Engineer: The target is an archaeal M67 family peptidase: MRVSGKLVKKMVEHAREKAEEEEVCGIILGKNNRALMVMRATNTSENPEYIYSMSARDIIRASDTAEELGYEVIGFYHSHPCGSPVPSGIDVARATWDGAYYIILNLKGNIKAWRWQENKKRFSEEKLIIE

The starting binder is a nanobody, numbered sequentially along its chain: QVQLQESGGGLVQAGGSLRLSCAASRSDVRLHVFNWYRQPPGMQRELVATIIVYGLTNYADSVKGRFTISRDRARNTVYLQMNSLKPEDTGVYYCNARLYYRYTGDTDDYWGQGTQVTVSS

Analyst: All structures and binding effects here come from computation rather than measurement.

Engineer: How does the binder fare with G55->F + R98->K + G105->D?

Analyst: It is superior by the score and becomes the best design so far. In CDR2, G55 only grazes target E72 and V73, whereas F55 lies against target I59, V73, F76 and W97. In CDR3, K98 gives up the arginine's contact with target I60, and D105 keeps a backbone hydrogen bond to target R57. The pose also shifts, bringing binder H32 and V53 onto target I60 while H32 loses bonds to target S63 and D64. Covering a hydrophobic patch with an aromatic ring is a plausible reason for the gain, though the changes are not separated.

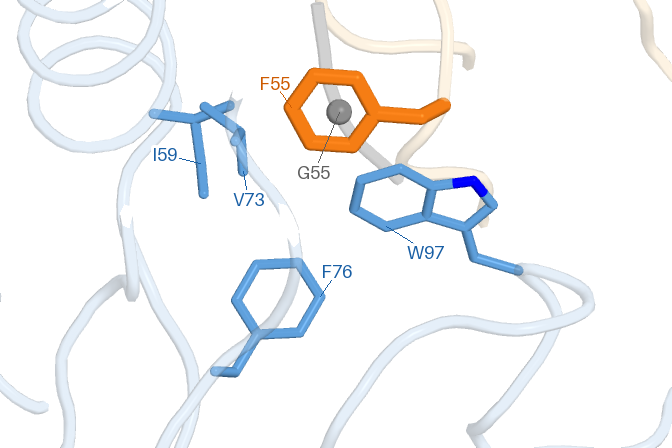
Binder G55->F near target I59, V73, F76 and W97, with the old binder laid onto the new pose, the old side chain gray, the new one orange and target residues blue. Only one of the repeated predictions is pictured each time, with dashes for its possible hydrogen bonds; a bond that most other predictions lack is treated as absent in the text.

Engineer: What about T104->V in CDR3?

Analyst: The score is about level, so the change is not kept. Binder T104 has a backbone hydrogen bond to target R57, while V104 makes no lasting contact. Binder D105 gains a salt bridge to that same arginine, so one interaction may offset the other.

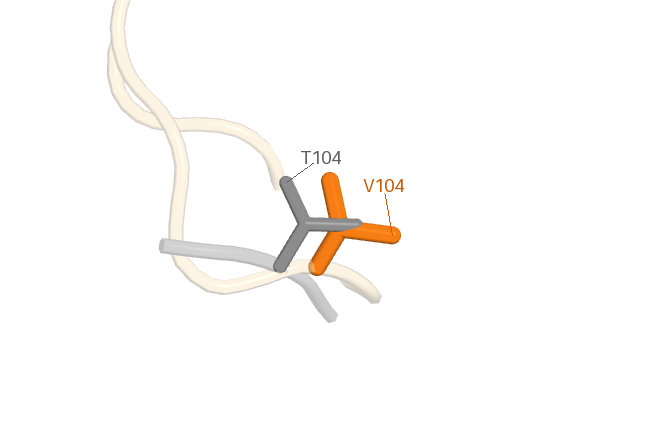
Binder T104->V, with no target residue near enough to draw.

Engineer: And Y54->G + D106->W?

Analyst: That variant is strongly disfavored by the calculation and is dropped. Binder Y54 only brushes target E72, a contact glycine lacks, and position 106 skims target R57 with either side chain. The larger losses are elsewhere: binder F55 leaves target I59 and F76, and binder R73 loses its salt bridge to target E72. A flexible glycine may loosen the loop that presents F55, but the bulky tryptophan could also contribute.

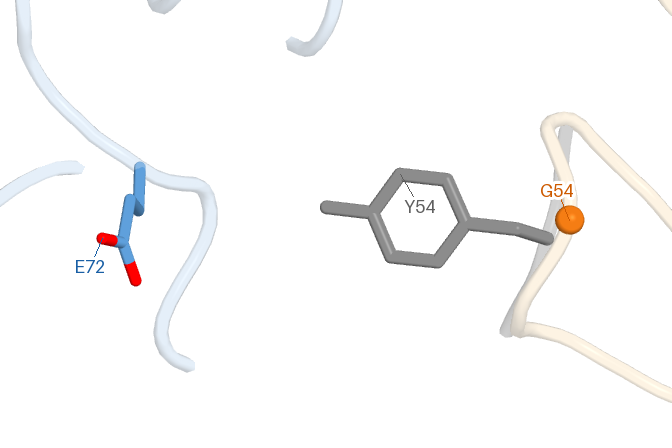
Binder Y54->G, shown with target E72.

Engineer: What comes of L56->F + T107->I?

Analyst: The calculation favors it, and both changes enter the best design so far. Binder L56 rests on target I59, and F56 reaches target F76 as well, putting another ring on the patch that F55 occupies. Binder Y59 also settles against target T96. Position 107 stays at the fringe of target R57, so fuller hydrophobic coverage by F56 seems the likelier explanation, although it is not isolated.

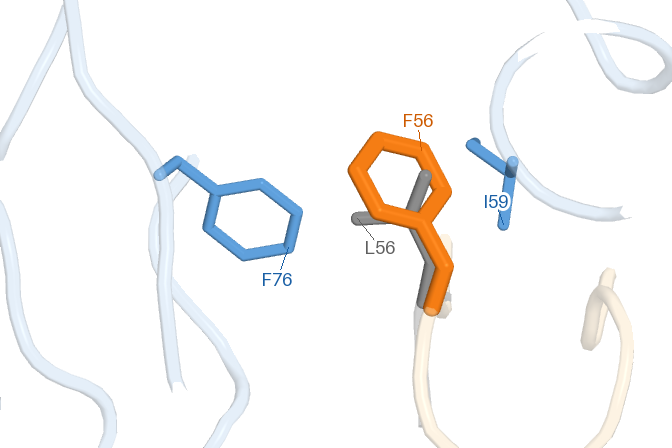
Binder L56->F beside target I59 and F76.

Engineer: How does T57->S + D106->E compare?

Analyst: It scores about the same, and neither change is carried forward. Binder T57 hydrogen-bonds to target T96, and S57 has a backbone hydrogen bond with that residue. At binder position 106, aspartate and glutamate both make a backbone hydrogen bond to target R57. These conservative swaps preserve the polar links, which may be why they matter little.

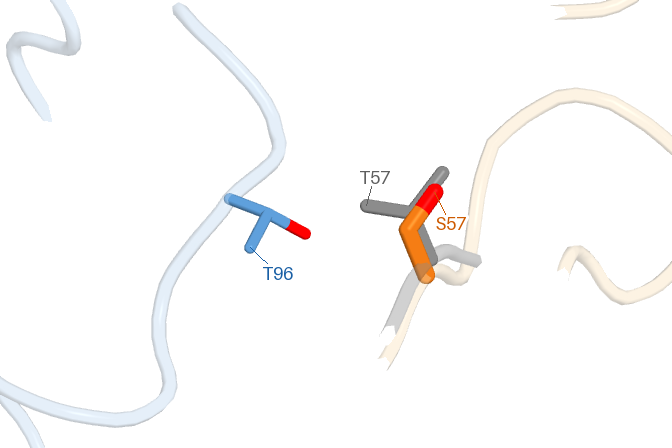
Binder T57->S next to target T96.

Engineer: What does R30->K do in CDR1?

Analyst: The calculation has no real preference, so R30 stays. The arginine forms a salt bridge with target E67, and the lysine pairs with both target D64 and E67. Either positive side chain appears to suit this acidic stretch of helix, and the added salt bridge brings no clear predicted benefit.

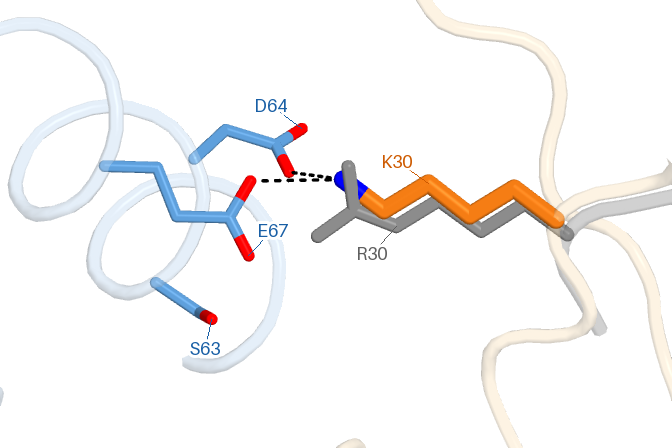
Binder R30->K with target S63, D64 and E67.

Engineer: What happens with F56->L + L99->N + I107->T?

Analyst: This variant is inferior by the score and is set aside. Back as leucine, binder position 56 holds target I59 but loses F76. Position 99 has no stable contact either way, and 107 loses its faint touch on target R57. Binder Y59 and Y100 come off target T96 and A56, respectively, although binder R30 and H32 gain contacts with target D64. The result fits the idea that reaching F76 matters, but N99 could also disturb CDR3.

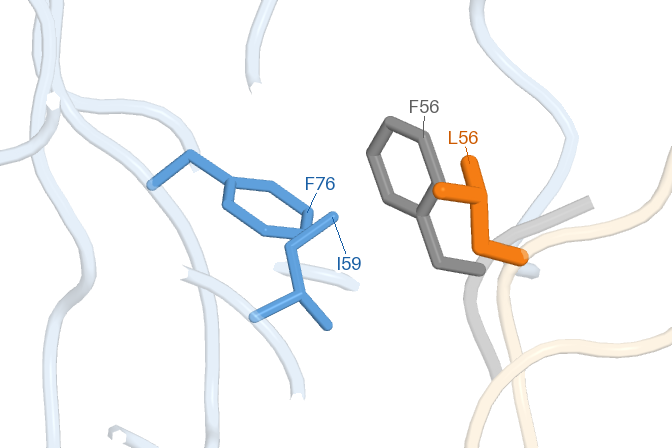
Binder F56->L beside target I59 and F76.

Engineer: And H32->D in CDR1?

Analyst: By the score it is superior, making this the best design so far. Both histidine and aspartate sit against target I60, so the direct contact does not explain the gain. Elsewhere, binder R102 gains a salt bridge to target D64, while binder R73 loses one to target E72. As a lone change, D32 earns the credit, and it may act indirectly by altering how nearby loops sit.

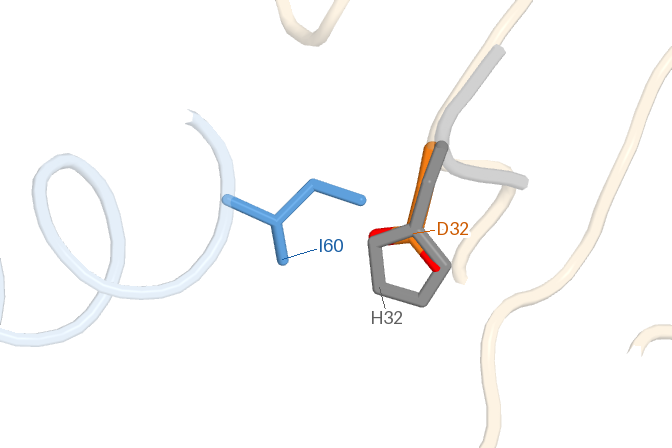
Binder H32->D next to target I60.

Engineer: How does F56->V turn out?

Analyst: It is roughly tied with the best design so far, which keeps F56. The ring now contacts target M54, I59 and F76, and valine retains I59 and F76 while losing M54. This suggests that position 56 need not be aromatic. Valine reaches F76 where the earlier leucine does not, so that contact may matter more than size.

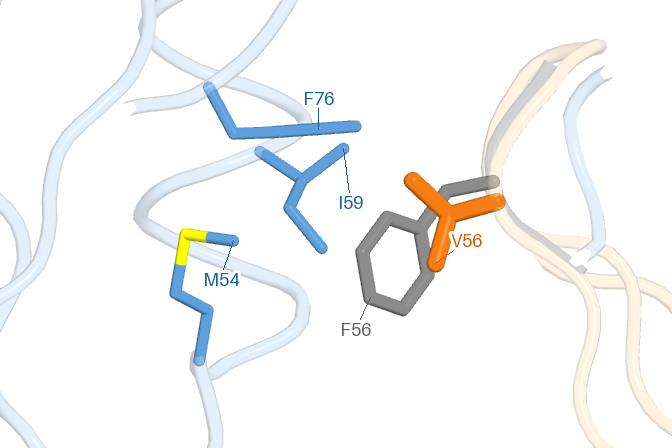
Binder F56->V with target M54, I59 and F76.

Engineer: What about D32->H + F55->G + F56->V?

Analyst: It is far inferior by the score, and none of it is kept. Binder F55's packing against target I59, V73, F76 and W97 gives way to backbone hydrogen bonds from G55 to target T96 and W97. Binder V56 touches target I59 and W97 but misses F76, and binder T57 and Y59 lose target T96. New polar contacts, including binder H32 to target D64, apparently cannot compensate. Since valine alone is tolerated, losing the F55 ring is a likely cause, along with undoing the helpful D32.

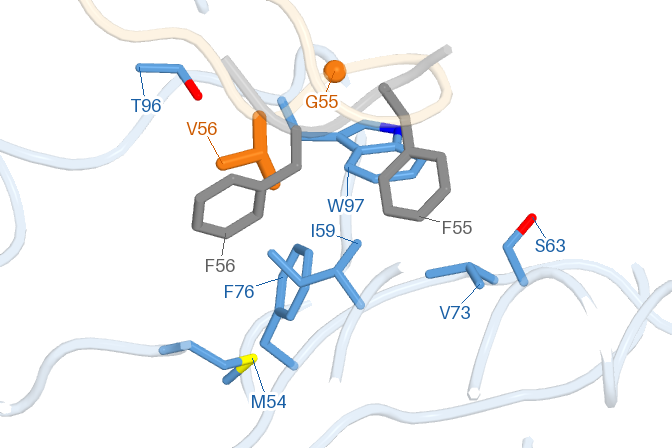
Binder F55->G + F56->V among target M54, I59, S63, V73, F76, T96 and W97.

Engineer: What is the effect of V33->M?

Analyst: The score hardly moves, and V33 remains. This CDR1 valine only skims target A56 and I60, and methionine finds no consistent partner. The position seems peripheral in this pose, so a longer side chain adds nothing evident.

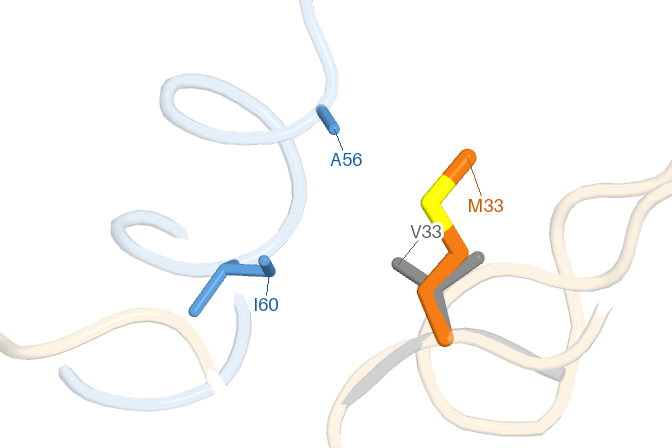
Binder V33->M near target A56 and I60.

Engineer: How about D32->N + F55->L?

Analyst: The calculation disfavors the pair, so the best design so far stands. Binder N32 still rests on target I60, but L55 keeps only target W97, losing I59, V73 and F76. Binder F56 trades target M54 for V73, and binder D106 loses its backbone bond to target R57. Leucine may be unable to span the patch as a flat ring does, though removing the charge at 32 could also cost something.

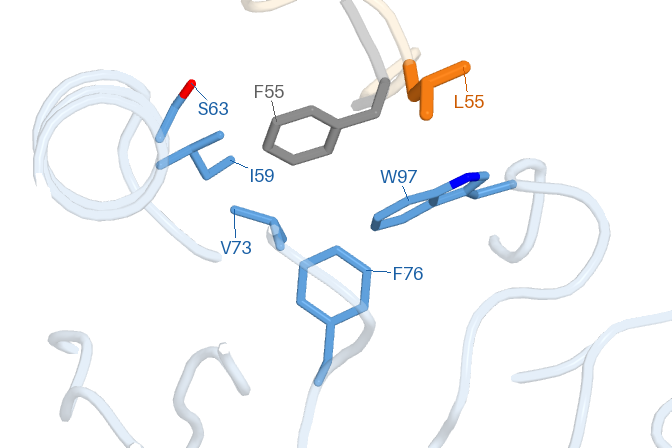
Binder F55->L with target I59, S63, V73, F76 and W97.

Engineer: Where does D32->L + Y54->I + F56->W land?

Analyst: It is heavily disfavored by the calculation and is discarded. In the best design so far, binder D32 contacts target I60, Y54 grazes target E72, and F56 lies on target M54, I59 and F76. The variant cannot be placed reliably on the target, so there are no new contacts to explain the result. Tryptophan might crowd the patch, but that is conjecture.

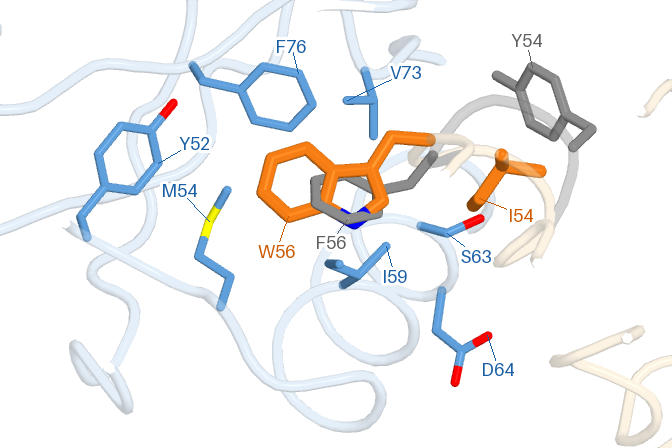
Binder F56->W + Y54->I laid onto the earlier design's pose, with target Y52, M54, I59, S63, D64, V73 and F76.

Engineer: And V53->L + F55->M + F56->I, all in CDR2?

Analyst: By the score this variant is much inferior, and it is not adopted. Binder V53 sits on target I60 and S63, whereas L53 moves to target I59. Binder M55 keeps target V73, F76 and W97 but loses I59, and binder I56 keeps target I59 and F76 but loses M54. Binder Y59 and D106 also lose their contacts with target T96 and R57. All the replacements are hydrophobic, so shape probably matters too, and touching F76 is evidently not enough.

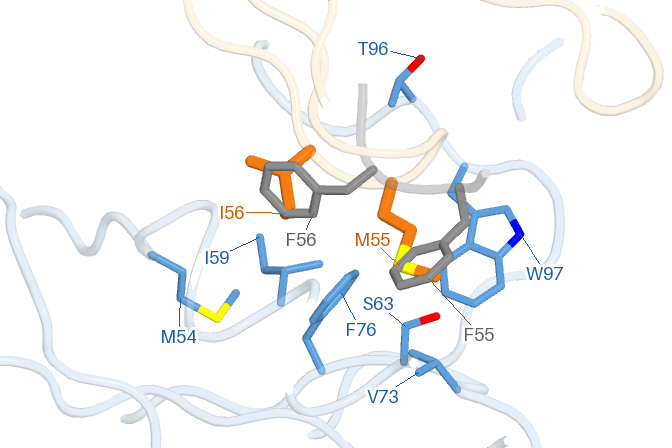
Binder F55->M + F56->I among target M54, I59, S63, V73, F76, T96 and W97.

Engineer: What does F55->G + F56->V + I107->T give?

Analyst: The calculation strongly disfavors it, leaving the best design so far unchanged. The changes remove the binder rings covering target M54, I59, V73, F76 and W97, along with an isoleucine at the edge of target R57. No trustworthy pose emerges, so the new contacts are unknown. D32 is retained this time, which strengthens the suspicion that losing F55 is costly, at least alongside V56.

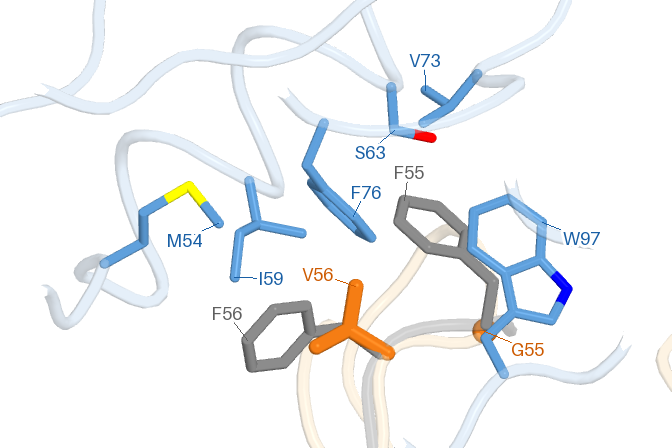
Binder F55->G + F56->V laid onto the earlier design's pose, with target M54, I59, S63, V73, F76 and W97.

Engineer: How does Y101->N + R102->K fare in CDR3?

Analyst: It is inferior by a wide margin on the score and is not kept. Binder Y101 has a backbone hydrogen bond to target R57, which N101 only brushes, while K102 preserves the salt bridge to target D64. Binder D106 also loses its backbone bond to R57, and binder F56 leaves target M54. The tyrosine may help hold CDR3 in shape against R57, but its effect cannot be separated from the arginine's.

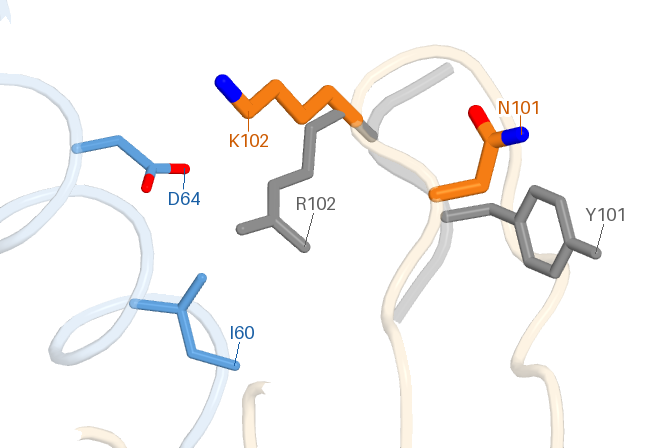
Binder R102->K + Y101->N with target I60 and D64.

Engineer: Which design is best overall?

Analyst: The one carrying H32->D + G55->F + L56->F + R98->K + G105->D + T107->I. It is far superior to the start by the score, and its interface is predicted with confidence. Its sequence is: QVQLQESGGGLVQAGGSLRLSCAASRSDVRLDVFNWYRQPPGMQRELVATIIVYFFTNYADSVKGRFTISRDRARNTVYLQMNSLKPEDTGVYYCNAKLYYRYTDDIDDYWGQGTQVTVSS

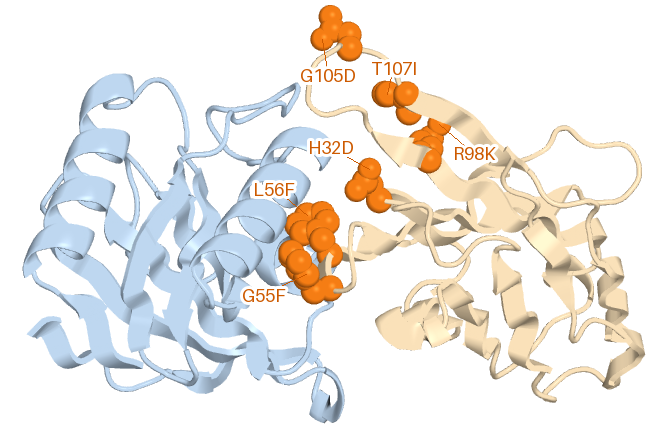
The whole final complex, with the target pale blue, the binder pale orange and side chains that differ from the start as orange spheres.

Engineer: What does this target want from a binder?

Analyst: The predictions favor a well-fitted hydrophobic CDR2 over target I59, V73, F76 and W97. That means phenylalanine at binder position 55 and a side chain at 56 that reaches F76, with phenylalanine and valine both serving. Binder I52 and V53 extend the packing along the target helix, while binder T57 and Y59 engage target T96.

Around that core, they favor aspartate over histidine at binder position 32 and accept arginine or lysine at 30, facing target E67. In CDR3, the preferred design has Y100 against target A56, R57 and I60, Y101 and D106 making backbone bonds to target R57, and R102 paired with target D64.

They argue against glycine at binder 54 or 55, replacing F55 with leucine or methionine, and swapping out Y101 and R102 together, though each warning comes from combined changes. An extra salt bridge or hydrogen bond is not reliably rewarded, especially when the hydrophobic patch loses its cover.